# Designing a Minibinder Against a YdhG-like Domain-Containing Protein

The target is a bacterial YdhG-like domain-containing protein.

Target sequence: MAELQTKPTDAKVTDFLAAIADEQQRADAQVIVELMREVTKAEAQMWGPSIVGFGSCHYVYESGREGDWFLTGFSPRARNLTLYIMPGFEDYAELLGRLGKHKTGKSCLYINRLADVDLKVLRTLVKKSAAHIKRKYKPSSPGAAKGVAKQPVVKKPAAKKAAVKKAAAKKKPAARKKSASRV

Starting design, a 93-residue minibinder: GAEAFAAAMLREAKRQGPEAMFFLLLYDIYDYETGGGEFDAEAFYRSLRREVSPQQLRRYAEILRDMIAHLRREDPDSPFIPNLEALYRLLRR

Backbone model:
Amino acid sequence: MAELQTKPTDAKVTDFLAAIADEQQRADAQVIVELMREVTKAEAQMWGPSIVGFGSCHYVYESGREGDWFLTGFSPRARNLTLYIMPGFEDYAELLGRLGKHKTGKSCLYINRLADVDLKVLRTLVKKSAAHIKRKYKPSSPGAAKGVAKQPVVKKPAAKKAAVKKAAAKKKPAARKKSASRV
Amino acid sequence: GAEAFAAAMLREAKRQGPEAMFFLLLYDIYDYETGGGEFDAEAFYRSLRREVSPQQLRRYAEILRDMIAHLRREDPDSPFIPNLEALYRLLRR
């Protein structure tokens, strides 16, 4: 999450990328930014001090907590470029076999240099990963992580918490509709 | 070991959603950069502090609490529960 409540900007991402000391890694990072921007149709945002994230989705935990997250992203690390493939790699074995030199953890793809991989394959992998997350955790409103009105929400208590009675009259949920905000 | 811990974390992250999946990403990075080995809650906690805000650490504590509760129901003898609890105590500070 973007420093959560922190407003991300292009200036922060631009400054972060410019500070990458290794010229080749800096150039590779810029290529990844374009690739992920294209695939997600979203601008880059800083998530913490070192993670560049793209896109957004909204979800509600089983506990009822809510949050917004990116669809994919990356971090230039000391010895590699780490790309975040959030669903993991269970469904991507064939793509990984065609990708070129890499290593994987559970949800991280580690690449030393982009010259070591096939960019078309990488783009396909990132695109499928982002689509998977977007399909699973849709934003509550079109265009932005502003509200949650469209997501199926676990309605435990909320279902009702107030929903069953006054809550329904409250501002929020139903209210939500009233969450008249755009989104 | 570390593999089994990561697998348990991945399963719980898929249940809970993208914030938990991001928490798993941070563990993946940590594990990769330290070369693997036995789980060290203090070291991982220090890694998290470099990557996310104190607010985010508190949210991860909530996520971890839910993971521990679920794991206690499904695999109460899991050797990972003490490791997760050690991390939980650090995260909620």

Every structure described here was predicted by computer, and every effect on binding was judged from those models; nothing was measured.

## L10Y/L25Q

Once L10Y/L25Q was introduced, the predicted interaction between this binder and the target strengthened greatly, so this design became the parent. Position 10 is in the binder's helix 1, where L10 had only grazed the target's K106; Y10 lay against both K106 and S107. Position 25 is in helix 2. L25 had packed against the target's Y84, M86, S107 and C108, and Q25 kept all four contacts while adding hydrogen bonds to S107 and to its backbone. The binder's pose shifted, E3 gained a salt bridge with the target's K106, and E51 lost a hydrogen bond to S50. A likely reason for the gain is that both new side chains can pack and also offer polar groups to a partly polar surface, though the two mutations were not separated.

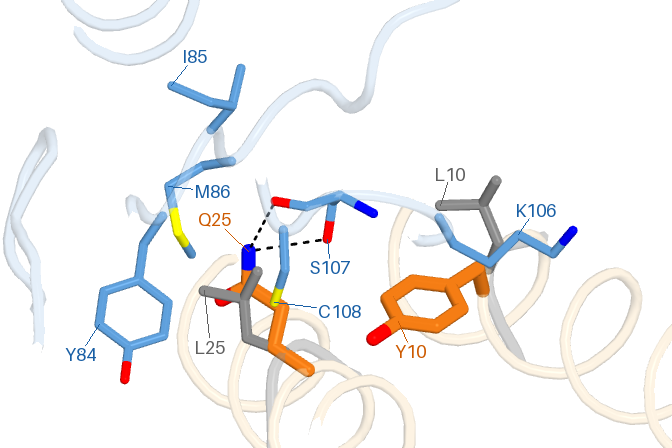
Close-up of L10Y/L25Q, with the old side chains in gray, the new ones in orange and the target's Y84, I85, M86, K106, S107 and C108 in blue. Dashes in these pictures mark polar contacts in a single prediction; the text counts only contacts that most of the models share.

## E19W

The modelled effect of E19W on binding was strongly unfavorable, and the parent stayed in place. In helix 2 of the parent, E19 made a hydrogen bond to the target's Y59 and packed against Y59 and W69. W19 kept Y59 but traded W69 for Y61 and Q5, and the hydrogen bond was gone. The binder shifted, and contacts elsewhere fell away: F22 with F70, E62 with R65, and I63 with Y61. Tryptophan is bulky and has no negative charge, so it probably could not fill the role of a compact, hydrogen-bonding acid here.

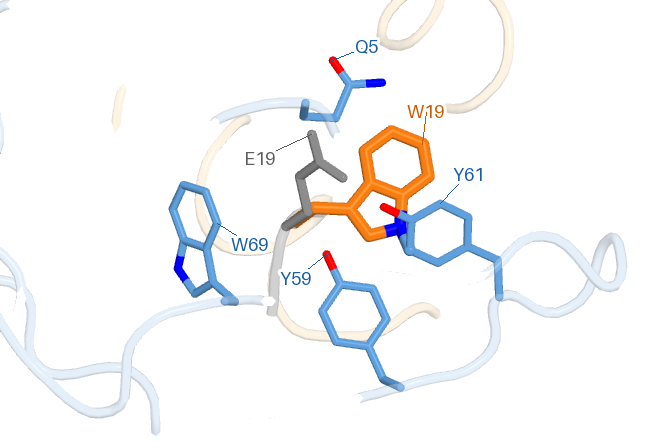
Close-up of E19W with the target's Q5, Y59, Y61 and W69.

## Y10L/Y32E

Introduced into the binder, Y10L/Y32E gave a predicted affinity that was compromised, and the parent was kept. Y10L restored the starting residue in helix 1, and L10 touched K106 but no longer S107. In helix 2, Y32 had packed against the target's K103 and Y110. E32 held on to Y110, formed a salt bridge with K103, and made a hydrogen bond to R79 through its own backbone. Meanwhile E3 lost its salt bridge with K106. The new charge pairing evidently did not make up for what the two tyrosines had provided, but this design alone cannot say which loss mattered more.

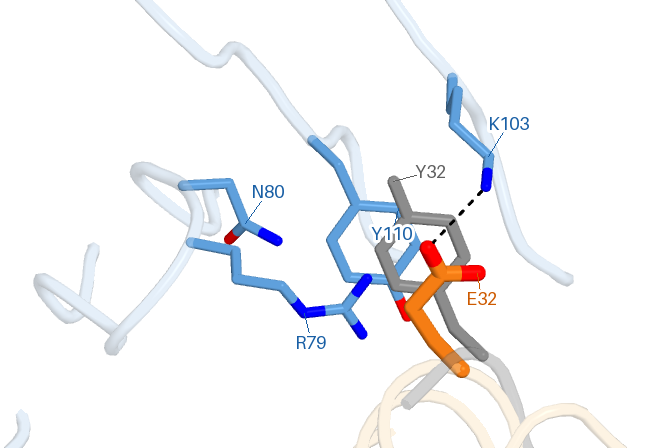
Close-up of Y32E with the target's R79, N80, K103 and Y110.

## G17L

Once G17L was introduced, the predicted interaction between the binder and the target weakened greatly, leaving the parent unchanged. G17 sits in the loop joining helices 1 and 2, and it had made only faint contact with the target's Y61 and Y137. L17 packed against Y59 and Y61, which on paper looks like a gain in greasy contact, and Q56 picked up a contact with T6. On the other side of the ledger, I63 lost Y61. Perhaps the loop needed glycine's small size and flexibility more than it needed extra contact.

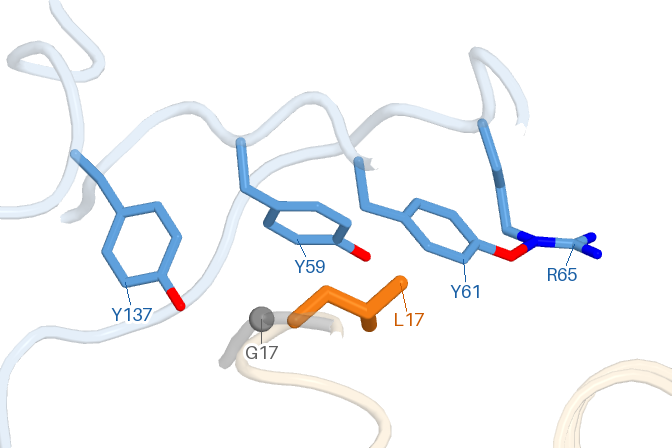
Close-up of G17L with the target's Y59, Y61, R65 and Y137.

## Y32F

Y32F had a strongly unfavorable effect on binding in the models, so the parent remained. This mutation removes a single hydroxyl group, yet the pose changed considerably. Y32 had packed against the target's K103 and Y110, whereas F32 was found among Y59, Y61, W69 and M86, a different and more hydrophobic patch. M21 lost its contact with M86, and F22 lost F70. One reading is that the hydroxyl helps tyrosine suit the more polar ground near K103, while phenylalanine is better matched to a greasy patch elsewhere.

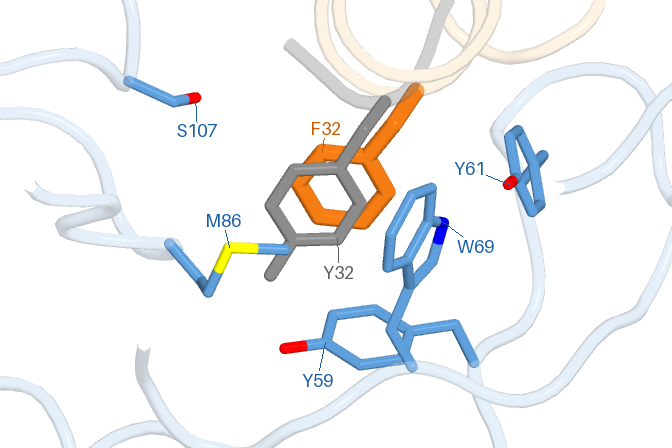
Close-up of Y32F, the old binder laid onto the new pose, with the target's Y59, Y61, W69, M86 and S107.

## A20M/D28H

Introduced into the binder, A20M/D28H gave an expected affinity that was badly compromised, and the parent carried on. Both positions are in helix 2. A20 had made a hydrogen bond to the target's Y61 through its own backbone. D28 had been far busier: its side chain made hydrogen bonds to the backbone of K106, S107 and C108, its backbone made one to Y110, and it packed against G105, K106 and C108. With both mutations in place, the binder could no longer be placed on the target with any confidence, so there are no new contacts to interpret. Losing the acid at 28 is a plausible cause, since histidine has a different shape and no negative charge, but A20M may have contributed.

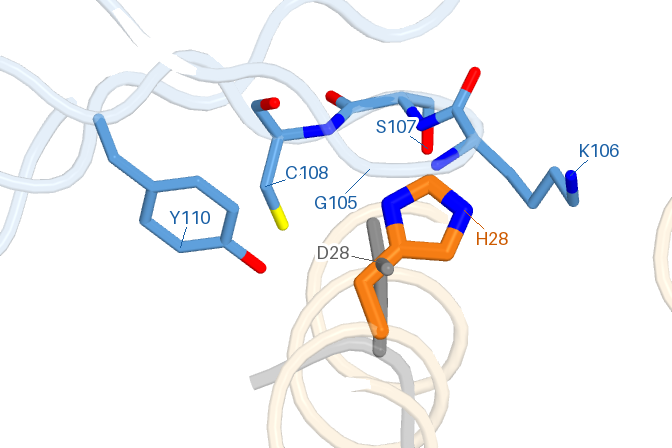
Close-up of D28H, the variant laid onto the parent's pose, with the target's G105, K106, S107, C108 and Y110.

## Y10V

Once Y10V was introduced, the predicted interaction weakened, and the parent held its place. Here position 10 in helix 1 was tested on its own. Y10 had packed against the target's K106 and S107; V10 reached only K106. The pose shifted, E3 lost its salt bridge with K106, and R15 exchanged its salt bridge with E62 for simple packing. Q55 gained a contact with L4. Valine is smaller than tyrosine and has no polar group, so it probably covered this part of the target less well.

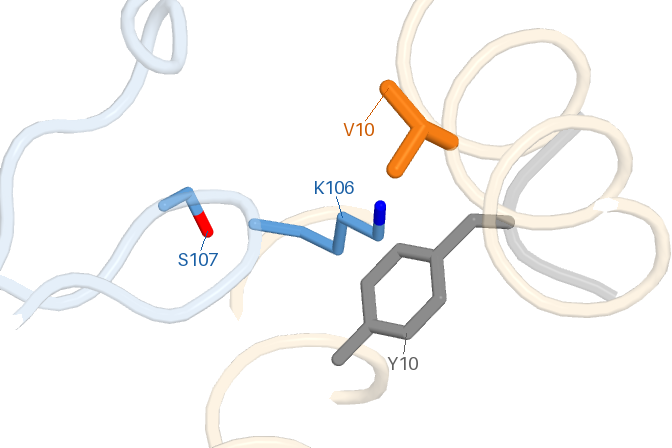
Close-up of Y10V with the target's K106 and S107.

## E33M/E51L

The computed effect of E33M/E51L on binding was strongly unfavorable, and the parent stayed. E33 in helix 2 and E51 in helix 3 had both formed salt bridges with the same target residue, R77. Methionine and leucine carry no charge, so neither could pair with that arginine. The model no longer settled on a trustworthy placement for the binder, which means no replacement contacts can be described. Leaving R77 without its acidic partners is the natural suspect, although the design does not show whether losing just one of them would have been tolerated.

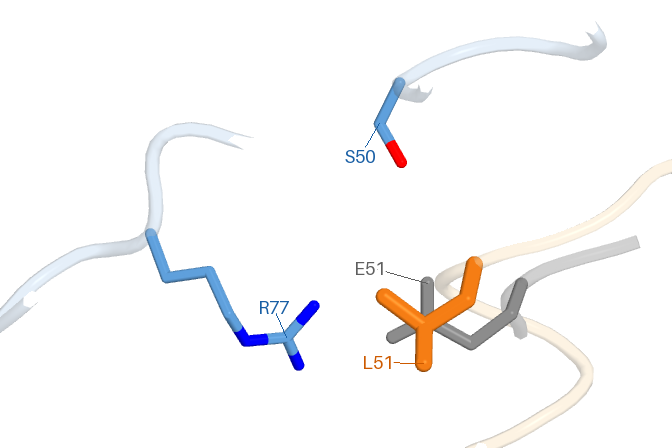
Close-up of E51L with the target's S50 and R77.

## L24F

Introduced into the binder, L24F gave a predicted affinity that was improved, and this design became the new parent. L24, in helix 2, had made no lasting contact with the target. F24 packed against K106. The pose shifted, and the salt bridge between E3 and K106 was lost, yet the prediction still rose. The larger, flat aromatic ring probably covered the long lysine side chain better than leucine had.

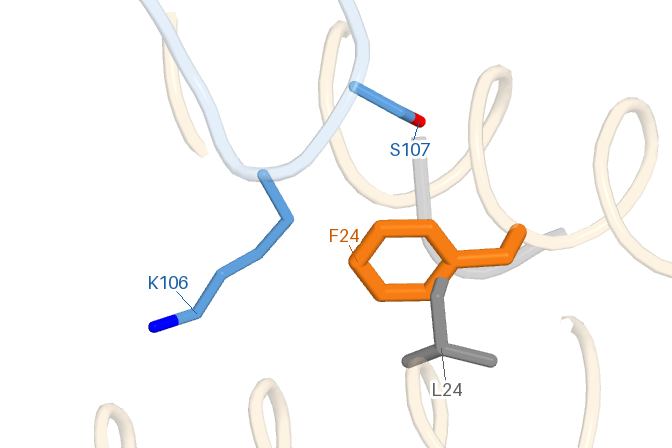
Close-up of L24F with the target's K106 and S107.

## G17L/P18F

Once G17L/P18F was introduced, the modelled interaction weakened greatly, so the parent was retained. G17, in the loop, again had only a faint contact, this time with the target's Y137. P18, at the start of helix 2, had packed against Y59, W69 and Y137. With both residues replaced, the binder had no reliable predicted position. G17L had already been unfavorable by itself in an earlier parent, so the result cannot be pinned on P18F. Two bulky side chains at a tight turn may simply have been too much to accommodate.

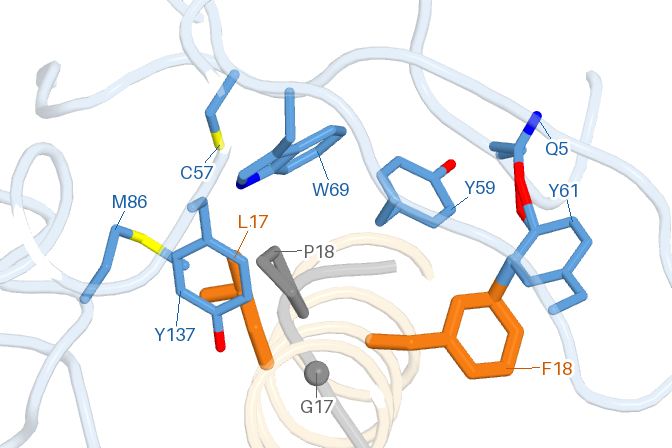
Close-up of G17L/P18F with the target's Q5, C57, Y59, Y61, W69, M86 and Y137.

## F22M/D28E

F22M/D28E had a favorable effect on predicted binding, and the design was carried forward as the parent. Both positions are in helix 2. M22 kept every partner F22 had: the target's I51, W69, F70 and Y84. E28 preserved its side chain's hydrogen bonds to the backbone of K106, S107 and C108, along with packing against G105 and C108, but gave up the contact with K106 and the backbone's hydrogen bond to Y110. The pose shifted, and Y10 gained a contact with G88. Both replacements conserved the character of the original, greasy for greasy and acid for acid, which may be why the interface survived. The contacts do not show why it improved, or which mutation was responsible.

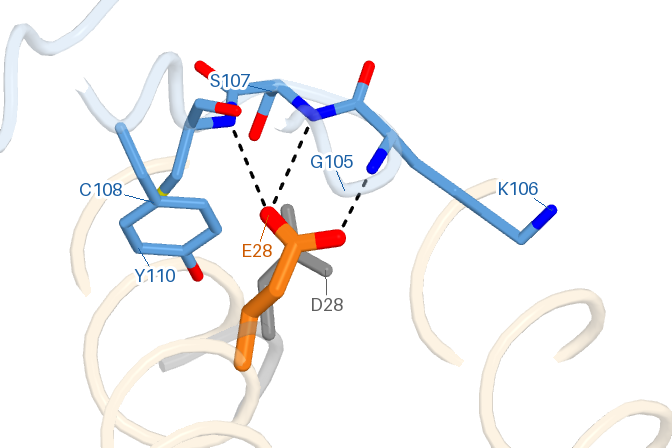
Close-up of D28E with the target's G105, K106, S107, C108 and Y110.

## R15A

Introduced into the binder, R15A gave an expected affinity that was improved, and it became the parent. R15 is in helix 1, and by this stage it had no lasting contact with the target. A15 did little more than brush Y61. Elsewhere, M21 gained S107, Q25 gained M86 and D66 gained Y61, while Y10 lost a hydrogen bond to the backbone of P87. Removing a long, charged side chain that had no partner may have cost little, but the direct contacts do not really explain the gain.

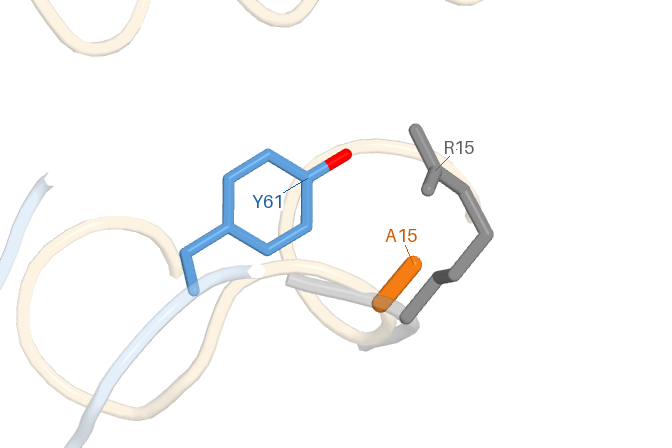
Close-up of R15A with the target's Y61.

## R11H/E51D

Once R11H/E51D was introduced, the predicted interaction weakened, and the parent was kept. R11, in helix 1, had made no steady contact; H11 packed against A168, in the target's C-terminal tail. In helix 3, E51 had made a hydrogen bond to S50 and a salt bridge with R77, and D51 lost both, barely reaching P49. The pose shifted, M21 lost S107 and Q56 lost W69. Aspartate keeps the negative charge but is shorter than glutamate, so reach is a likely part of the problem. The share due to R11H is unknown.

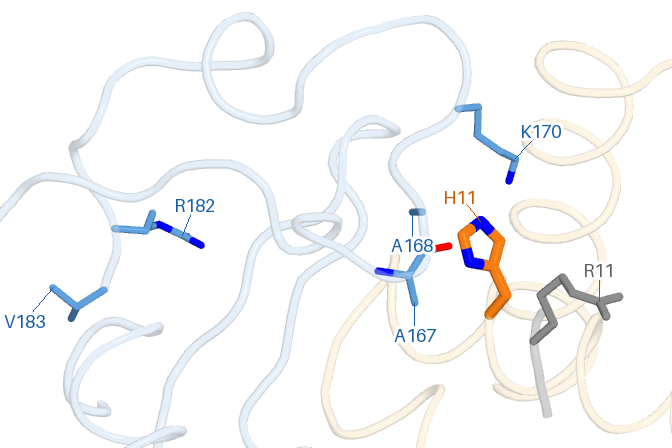
Close-up of R11H with the target's A167, A168, K170, R182 and V183.

## K14Q

K14Q had a strongly unfavorable effect on binding in the predictions, and the parent remained. K14, in helix 1, had formed a salt bridge with the target's E90 and a hydrogen bond to the backbone of P87. Q14 kept neither and had no steady contact at all. Y10 also lost its packing and hydrogen bond with E90, and Q16 lost a hydrogen bond to R65, while E28 gained one to S107. Glutamine is polar but neutral, so it could not replace lysine's charge opposite E90.

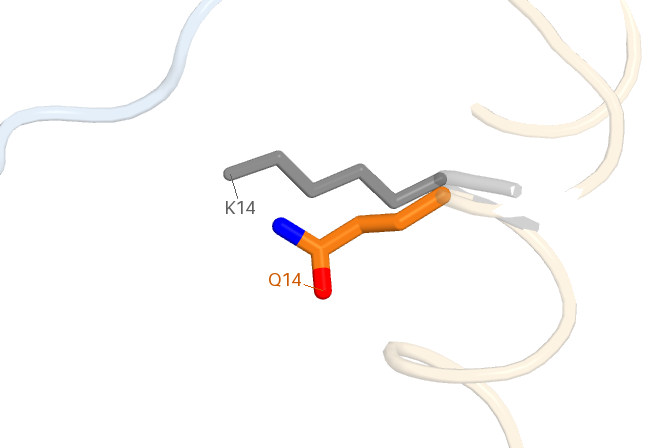
Close-up of K14Q, the old binder laid onto the new pose, where no target residue is close enough to be drawn.

## I63W

Introduced into the binder, I63W gave a predicted affinity that was badly compromised, so the parent did not change. I63, in helix 4, had packed against the target's R65. W63 found no lasting contact. The pose shifted: R59 was no longer close to R65, M21 lost S107 and D66 lost Y61, although E28 gained a hydrogen bond to S107. Tryptophan is much larger than isoleucine and was probably too bulky for this spot.

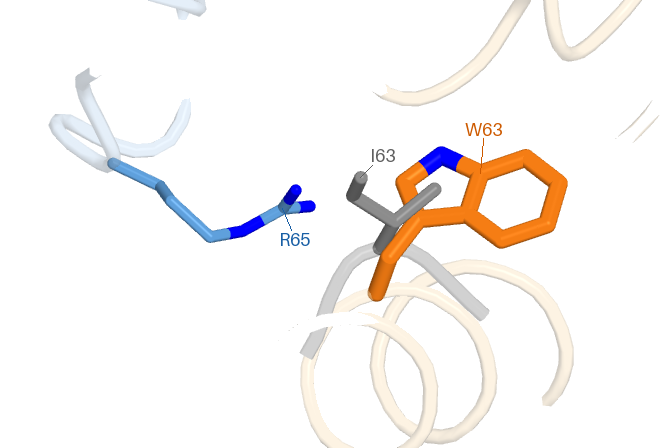
Close-up of I63W with the target's R65.

## F24D

Once F24D was introduced, the computed interaction weakened greatly, and the parent stood. F24, in helix 2, had packed against the target's K106 and S107. Aspartate might have been expected to attract the positively charged K106, but D24 made only slight contact with S107. Y10 lost its packing with E90, and M21 lost both M86 and S107. The short acid probably could not replace the broad surface of the aromatic ring.

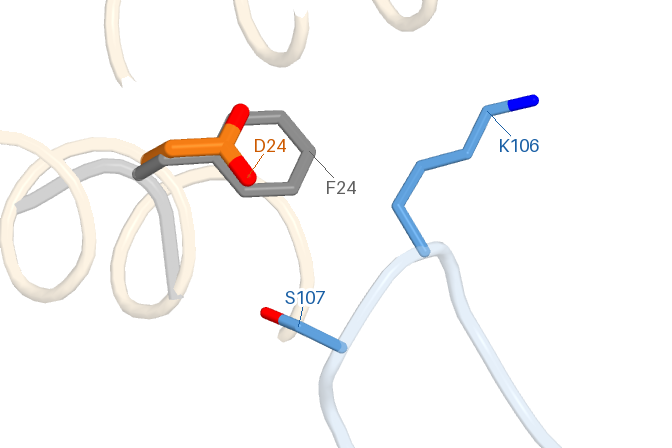
Close-up of F24D with the target's K106 and S107.

## The Final Design

The best design overall was the parent reached with R15A. It combined L10Y, R15A, F22M, L24F, L25Q and D28E, and its predicted binding was far better than that of the starting design.

Final design: GAEAFAAAMYREAKAQGPEAMMFFQLYEIYDYETGGGEFDAEAFYRSLRREVSPQQLRRYAEILRDMIAHLRREDPDSPFIPNLEALYRLLRR

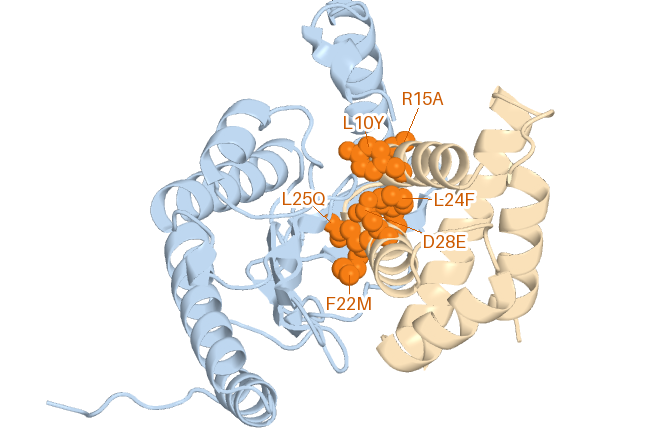
The whole final complex, with the target in pale blue, the binder in pale orange and the side chains that differ from the start shown as orange spheres.

## What This Target Wants From a Binder

The predictions favor a binder whose helix 2 carries most of the interface, with helix 1 and helices 3 and 4 supporting it from either side.

Around the target's K106 and S107, they favor side chains with both surface and suitable polarity. Tyrosine at position 10 did better than valine, and a return to leucine was also unfavorable, though that was tested alongside Y32E. At position 24, phenylalanine beat both leucine and aspartate: being near a lysine was not enough to make an acid useful. Glutamine at 25 combined packing with hydrogen bonds to S107, but its benefit was never separated from that of Y10. An acid at 28 suited the backbone of K106, S107 and C108. Glutamate was acceptable there, while histidine failed in company with A20M.

Charge needs a partner within reach. Lysine at 14 paired with the target's E90, and neutral glutamine did not serve. Glutamates at 33 and 51 faced R77; replacing both with greasy residues was harmful, and shortening E51 to aspartate was unfavorable alongside R11H. By contrast, arginine at 15, which had no steady partner by then, was better as alanine. Not every salt bridge was essential either, since the one between E3 and K106 disappeared in a design that improved.

The aromatic patch of Y59, Y61 and W69 tempts a designer to add bulk, but the models advise restraint. Glutamate at 19 was preferred to tryptophan, and glycine at 17 to leucine. Isoleucine at 63, beside R65, was likewise preferred to tryptophan. Proline at 18 packed well against this patch, but its replacement was tried only together with G17L. At 22, methionine kept all of phenylalanine's contacts, so a flexible greasy side chain appears suitable there, with the credit shared with D28E.

Finally, tyrosine at 32 is best left alone. Removing just its hydroxyl was strongly unfavorable, and glutamate did not rescue the position when tested with Y10L. The broader lesson is to judge a mutation by what the whole interface keeps, because several designs here gained a new contact and were still predicted to bind less well.